Engineer: How can a small helical protein grip a surface that mixes aromatic rings with arginines and polar side chains? That is the problem at this site on a MarR family DNA-binding transcriptional regulator from Corynebacterium.

The target is: MAQNSQKSSVEKNEPHTPDELARAIRPFLTKLYVAYFRISQTSDITGPQLSILERLNAAGPMRISQLAQEEGIRMPTASNTLHQLEERNLVARVRDEQDRRGVTVELTDFGREELERVANERTKYVAEMLSTIDPELLSSRERTQGVVDILGALAESYATDNVVS

The starting binder is: SEEEEIKEFAKELKEKLLELIENDDFEALEELVAELKDWVEEQMEEYPDDSPIFKIYEKAYELVWLASPYLIIFGPN

The two are predicted to dock like this:
């Protein structure tokens, strides 16, 4: 009786193990993902298109074949996607002055502006969602920084090889 | 019409993917994503990229593309 009560209290005071924390947060991550999935189709720039624009922004000009390989997509899909982006003046084909054997694609100035617009729209959407929760949850910079740190570490762990394909 | 049939396919795909995600049916989700990724890409290749049908398949492709990270992050391995 007292031993059971003491056992429960001690276990509740220990830090979550990774397995315990994952069990606690995963259902909420699924709900948030479903919410994002439901609204993702309303953007004028699709997720695959945005991934290409972000890659060009980060890496600079790239050949279409290299882009397809890094995005994990078929070459015809890459060509069609780039054609769509070129029609919207988000990317442009350029001559590679150091390697004249191929056509490279780069982000335009308008493409950079559009990336910023989409990023701001996504940030605004998340900020609106956060404004609906109990303000006390957001009142501690230490607590909210902890969330940022954990999510940032998780995102970095998965960004290098697997998420984009 | 063909366009209306493809619109219904895309709508049903969205509903099925959401159902599988909400129910954590990772095996069925993985099978559906693997089956459709290449197929949807092939359909997009067969239409002009300014056609209404291409646009519908492009949205279907985005649905499959969105489901892939969910499997990687939350799936059984």
């Amino acid at each position: 009786m007292a031993q059971n009560s003491q056992k429960s209290s001690v276990e509740k005071n220990e830090p979550h193990t990774p397995d315990e924390l994952a069990r606690a947060i995963r259902p909420f991550l699924t709900k948030l993902y479903v919410a994002y999935f439901r609204i993702s189709q309303t953007s004028d720039i699709t997720g695959p298109q945005l991934s290409i624009l972000e890659r060009l922004n980060a890496a600079g000009p790239m050949r279409i074949s290299q882009l397809a390989q890094e995005e994990g997509i078929r070459m015809p899909t890459a060509s069609n996607t780039l054609h769509q982006l070129e029609e919207r003046n988000l990317v442009a084909r350029v001559r590679d002055e150091q390697d004249r054997r191929g056509v490279t694609v780069e982000l335009t100035d308008f493409g950079r502006e559009e990336l910023e617009r989409v990023a701001n729209e996504r940030t605004k959407y998340v900020a609106e969602m956060l404004s609906t929760i109990d303000p006390e949850l957001l009142s501690s910079r230490e607590r909210t920084q902890g969330v940022v740190d954990i999510l940032g570490a998780l995102a970095e762990s998965y960004a290098t090889d697997n998420v984009v394909s | 019409s063909e366009e209306e049939e493809i619109k219904e396919f895309a709508k049903e795909l969205k509903e099925k993917l959401l159902e599988l995600i909400e129910n954590d049916d990772f095996e069925a989700l993985e099978e559906l994503v693997a089956e459709l990724k290449d197929w949807v890409e092939e359909q997009m290749e067969e239409y002009p990229d300014d056609s209404p049908i291409f646009k519908i398949y492009e949205k279907a492709y985005e649905l499959v593309w969105l489901a892939s990270p969910y499997l990687i992050i939350f799936g059984p391995n």

Analyst: It has to cover the rings while giving the polar groups suitable partners. Initially, the binder's first and third helices meet the target helix bearing Y33 and F37. Its third helix also crosses target G47 and P48, and its second faces target R74. All structures and binding effects here are predictions and may be mistaken.

Engineer: What happens with K14E in the first helix, D24E in the following loop and F54Y in the third helix?

Analyst: The modelled interface improves, and this variant becomes the current lead. Binder K14 only grazes target F37 and Q41, whereas E14 hydrogen-bonds to that glutamine, which binder E62 stops doing. The longer E24 keeps the salt bridge to target R26 and adds a hydrogen bond to T30. Y54 stays against target N80 but leaves Q84. No single mutation can take the credit.

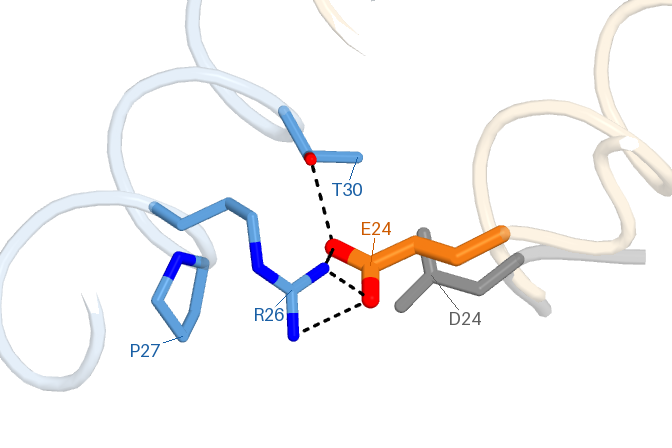
D24E beside target R26, P27 and T30, with the old side chain gray, the new one orange and target residues blue. The close-ups each come from a single predicted structure, whose polar contacts are dashed; only those that persist from model to model count as bonds in the text.

Engineer: And E41Q, in the binder's second helix?

Analyst: Predicted affinity increases, so it is carried forward. In the lead, the glutamate simply rests against target R74. The glutamine lies along R74 and T77, hydrogen-bonding to the R74 backbone and to T77. A neutral side chain of similar length may settle here more easily than a charged one, though the starting design's glutamate also makes those bonds.

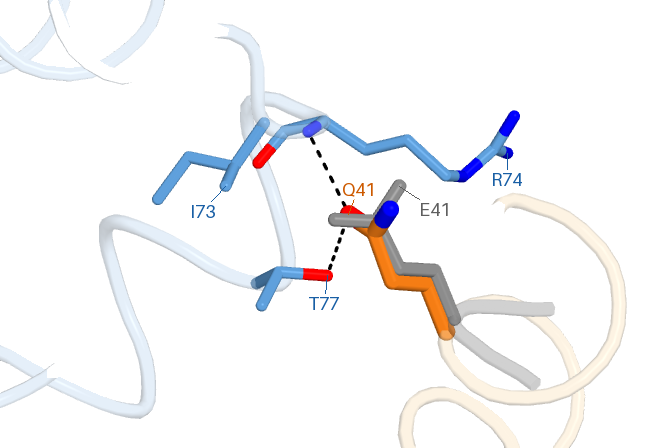
E41Q with target I73, R74 and T77.

Engineer: Suppose we combine E14M, Q41G and I72V, one in each helix.

Analyst: That brings a large predicted loss. Binder M14 touches target Q41 without the hydrogen bond, G41 gives up the hold on target R74 and hardly reaches T77, and V72 picks up target Y158. Glycine removes a side chain and tends to destabilize helices, making it a plausible culprit, but the effects cannot be separated.

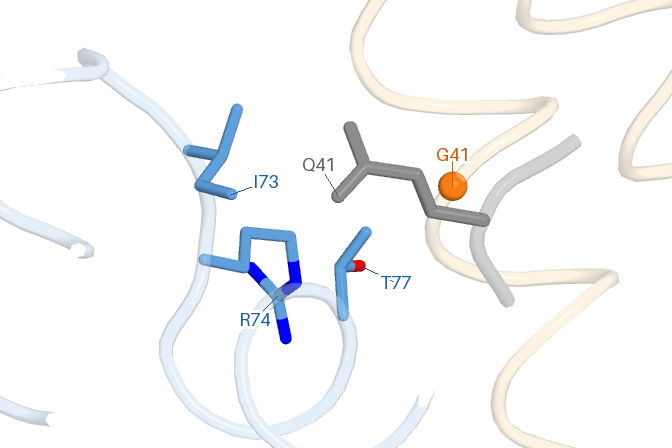
Q41G with target I73, R74 and T77.

Engineer: What about reversing a charge in the second helix with E45R?

Analyst: Computed binding goes down sharply. Binder E45 forms a salt bridge with target R74 and lies against P76. With arginine, the binder cannot be placed reliably, so its new contacts are unknown. Repulsion between the arginines is a reasonable inference.

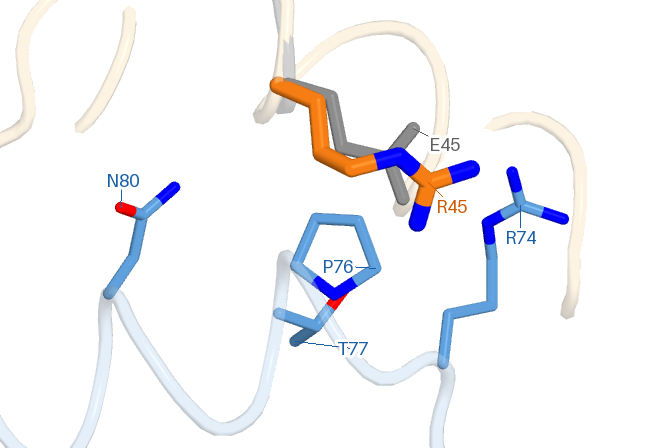
E45R laid onto the earlier design's pose, with target R74, P76, T77 and N80.

Engineer: How does E58M, in the third helix, fare?

Analyst: It comes out behind in the prediction. The glutamate hydrogen-bonds to target Q49 and Q84, while methionine merely leans on Q84. Those amides probably prefer a polar partner to a greasy one.

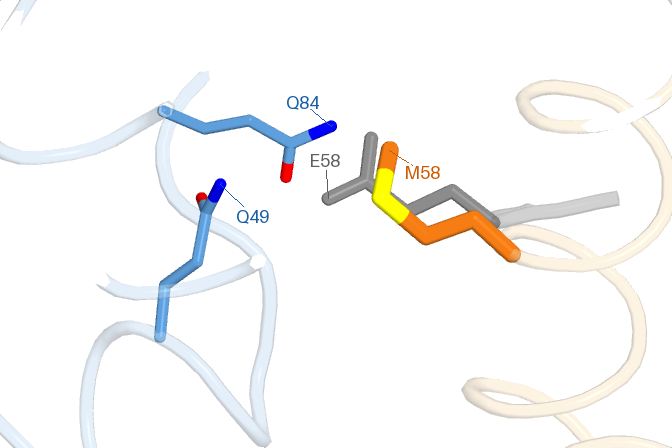
E58M with target Q49 and Q84.

Engineer: And P69E, further along that helix?

Analyst: It gives a large predicted gain and becomes the current lead. The contacts do not explain it: proline and glutamate alike only brush target Y33, and binder I21 and D49 even lose some contact. Proline lacks a backbone amide hydrogen and restricts the chain, so replacing it may let this stretch of helix sit better.

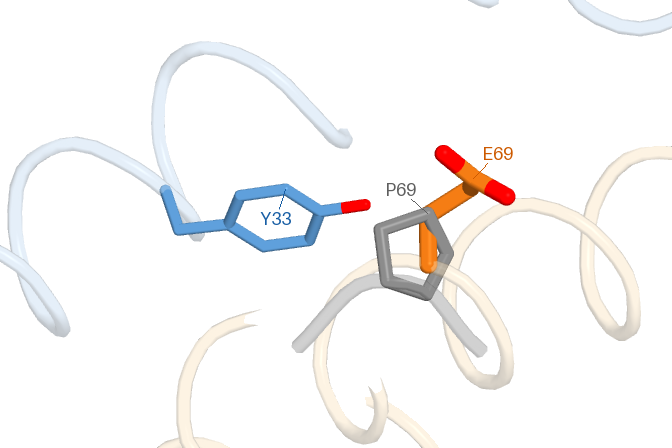
P69E with target Y33.

Engineer: What does a smaller ring do, with W65H in the third helix?

Analyst: The modelled interface deteriorates badly. Histidine still meets target G47 and P48, as tryptophan does, but binder E62 loses its hydrogen bond to the G47 backbone and D49 leaves target N80. Glycine and proline offer a surface that a broad ring can cover, and the smaller, more polar histidine probably covers it poorly.

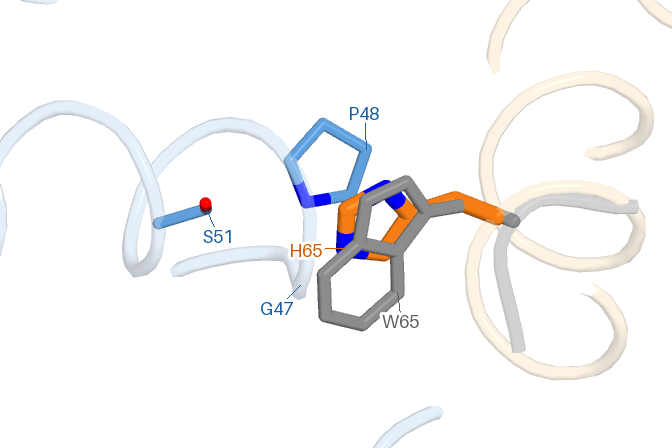
W65H with target G47, P48 and S51.

Engineer: What about P48K, in the loop after the binder's second helix?

Analyst: Computed binding is essentially unchanged, so the lead stays. Neither side chain makes lasting contact with the target, which probably explains the tolerance.

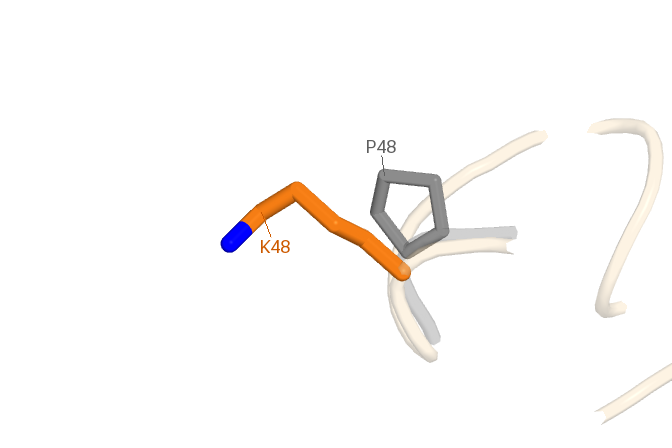
P48K, with no target residue close enough to be drawn.

Engineer: Does E62S, in the third helix, matter?

Analyst: It comes out level in the prediction and is not kept. The glutamate lies against target T46 and P48 and hydrogen-bonds to the G47 backbone. Serine retains P48 and bonds to target Q41 instead, while binder E14 and K59 lose their bonds to that glutamine. With small gains elsewhere, this looks like an even exchange.

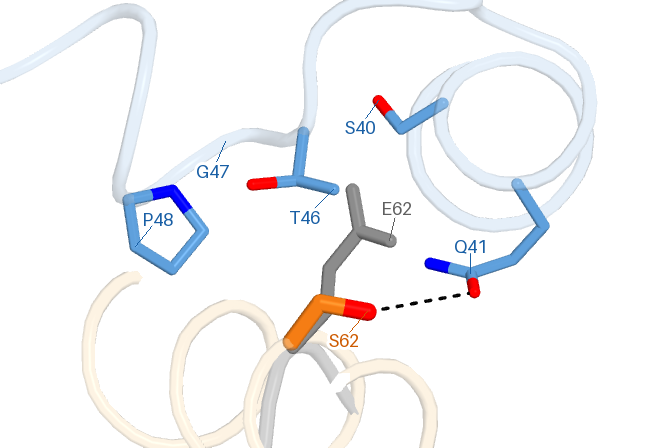
E62S with target S40, Q41, T46, G47 and P48.

Engineer: And D49V, in the loop between the second and third helices?

Analyst: Predicted affinity holds about steady, leaving the lead in place. The aspartate touches target N80 and hydrogen-bonds to H83 and, through its backbone, to Q84. Valine rests against N80 and Q84 without those bonds, suggesting they are dispensable or that nonpolar contact compensates.

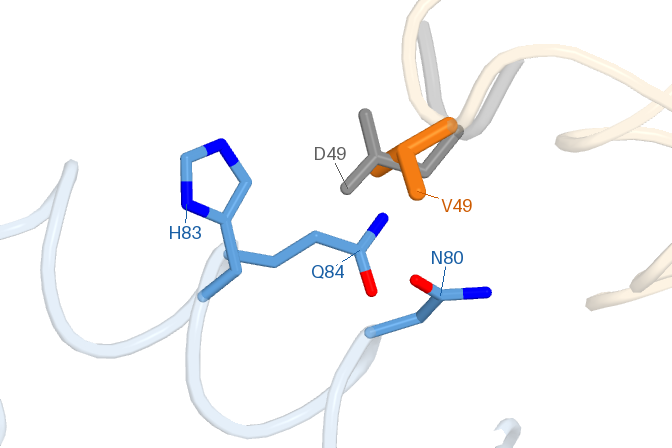
D49V with target N80, H83 and Q84.

Engineer: What if the first helix carries more bulk, with L18W?

Analyst: Predicted affinity decreases steeply. Leucine touches target F37, and tryptophan spreads across V34, F37 and R38. However, binder I21 loses F37 and binder K59 loses target Q41. The big ring seems to push its neighbours out of position.

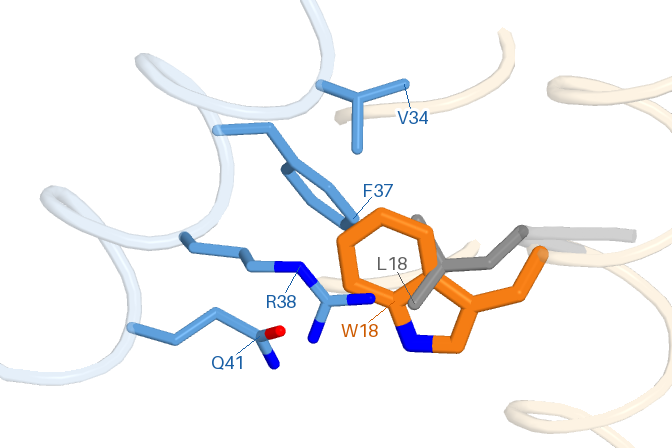
L18W with target V34, F37, R38 and Q41.

Engineer: What happens on restoring the original loop residue with E24D?

Analyst: There is no clear predicted gain or loss, and E24 stays. Aspartate keeps the salt bridge with target R26 but loses T30, while binder Y70 and F74 gain contact with R26. At least in this lead, the extra reach of glutamate appears unnecessary.

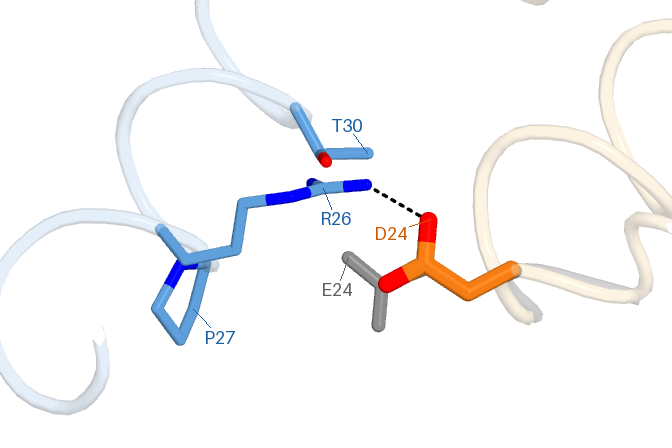
E24D with target R26, P27 and T30.

Engineer: How about L66V, in the third helix?

Analyst: It falls far behind in the prediction. Leucine nestles among target Y36, F37 and S40. Valine keeps F37 and the backbone hydrogen bond to target Y33, and also touches Y33, but no longer reaches Y36 or S40. Binder I21 loses F37 too. Valine is probably too short for this space, and its branching near the backbone suits helices less well.

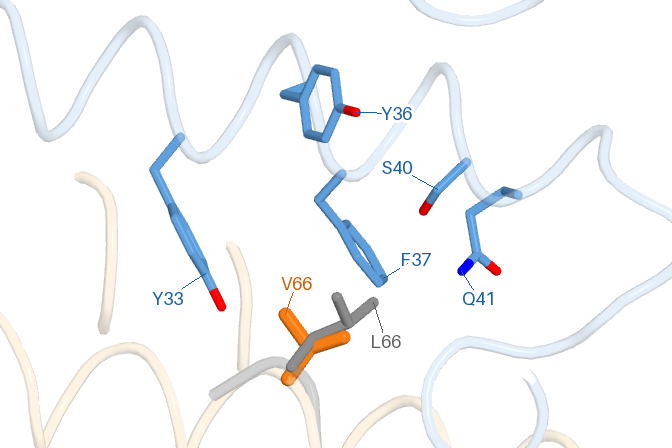
L66V with target Y33, Y36, F37, S40 and Q41.

Engineer: Take E42D in the second helix with K59A and Y70F in the third.

Analyst: Together they produce a large predicted loss. Binder D42 retains the salt bridge to target R74 but no longer lies along it. A59 loses the hydrogen bond to target Q41 and most of that contact. F70 still covers target T30 and Y33 but lacks the hydroxyl that bonds to T30. Any could contribute, and a new salt bridge from binder D38 to R74 does not compensate.

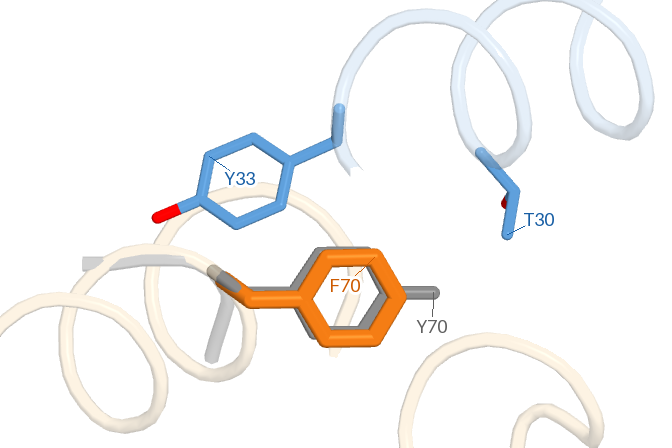
Y70F with target T30 and Y33.

Engineer: And A67M, also in the third helix?

Analyst: The modelled interface deteriorates markedly. Alanine just skims target F37, and methionine presses against it. Yet binder I21 loses F37, and the hydrogen bonds from binder E24 to target T30 and binder K59 to target Q41 disappear. As with L18W, crowding around F37 is a likely cause.

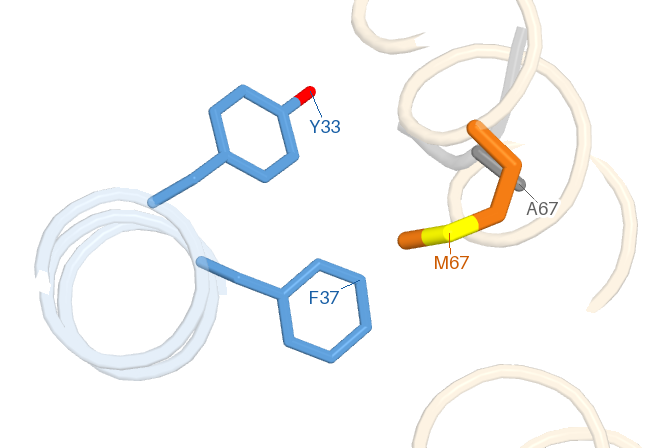
A67M with target Y33 and F37.

Engineer: What does shortening a first-helix acid with E14D do?

Analyst: Computed binding goes down. Glutamate hydrogen-bonds to target Q41, whereas aspartate pairs with target R38, and binder E22 loses its own salt bridge to that arginine. The new bridge thus seems only to replace an existing one, while the bond to Q41 is forfeited.

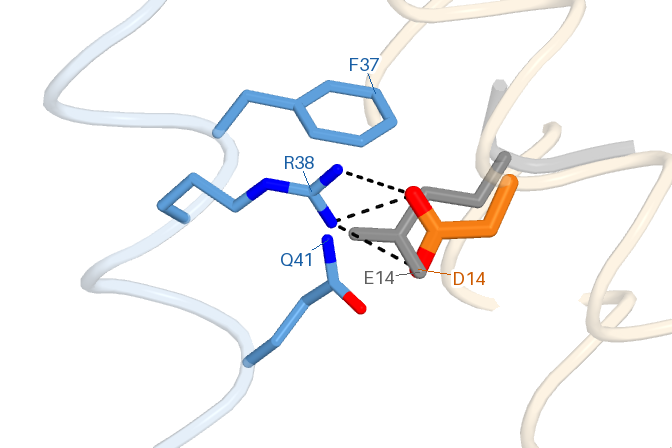
E14D with target F37, R38 and Q41.

Engineer: What about Q41M, in the binder's second helix?

Analyst: The prediction shows about a tie, so glutamine stays. Methionine lies along target I73, R74 and T77 just as glutamine does, without the hydrogen bonds, and binder E45 picks up a bond to T77. A long, neutral side chain seems to matter more here than the amide itself.

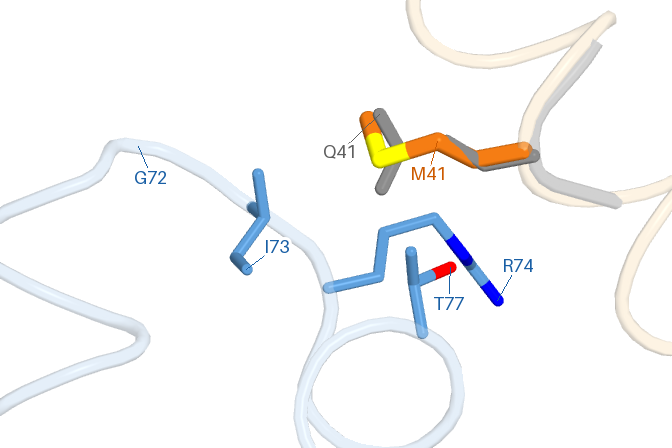
Q41M with target G72, I73, R74 and T77.

Engineer: And W65I, in the third helix?

Analyst: Predicted affinity decreases drastically. Tryptophan covers target G47 and P48, but with isoleucine the binder has no trustworthy placement from which to read contacts. Taken with W65H, this suggests that neither a small ring nor hydrophobicity alone replaces the broad indole.

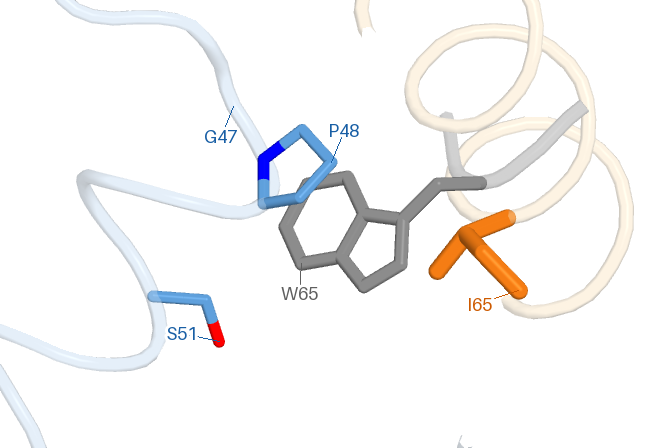
W65I laid onto the earlier design's pose, with target G47, P48 and S51.

Engineer: Which design is best overall?

Analyst: The one carrying K14E, D24E, E41Q, F54Y and P69E. It comes out far ahead of the start in the prediction, with a confidently modelled interface.

Its sequence is: SEEEEIKEFAKELEEKLLELIENEDFEALEELVAELKDWVQEQMEEYPDDSPIYKIYEKAYELVWLASEYLIIFGPN

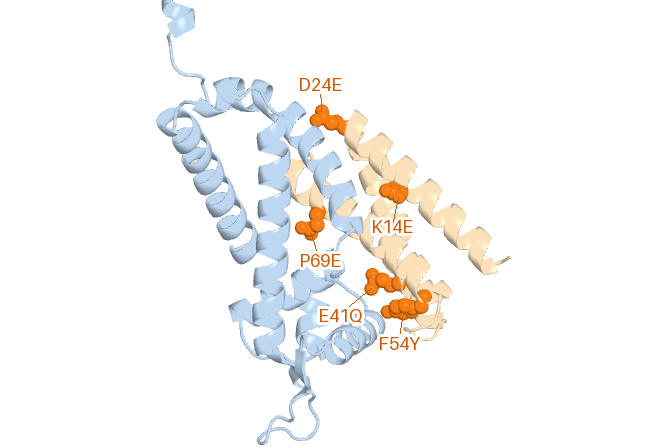
The whole final complex, with the target pale blue, the binder pale orange and side chains that differ from the start as orange spheres.

Engineer: So what does this target want from a binder?

Analyst: The predictions favor closely fitted nonpolar contacts: binder W65 over target G47 and P48, L66 reaching target Y36, F37 and S40, and L18, I21 and L63 around F37. Facing target R74, they favor an acid at binder position 45 and a long, neutral side chain at 41. Glutamate is preferred to aspartate at binder position 14, to methionine at 58 and, strongly, to proline at 69. Binder K59 and Y70 are prudent to keep, though neither is changed alone, while positions 24, 48, 49 and 62 tolerate the substitutions tried.

The things to avoid, by these predictions, are a positive charge at binder position 45, smaller side chains at 65 or 66, and extra bulk at 18 or 67, where added contact with the target comes at the expense of neighbouring interactions.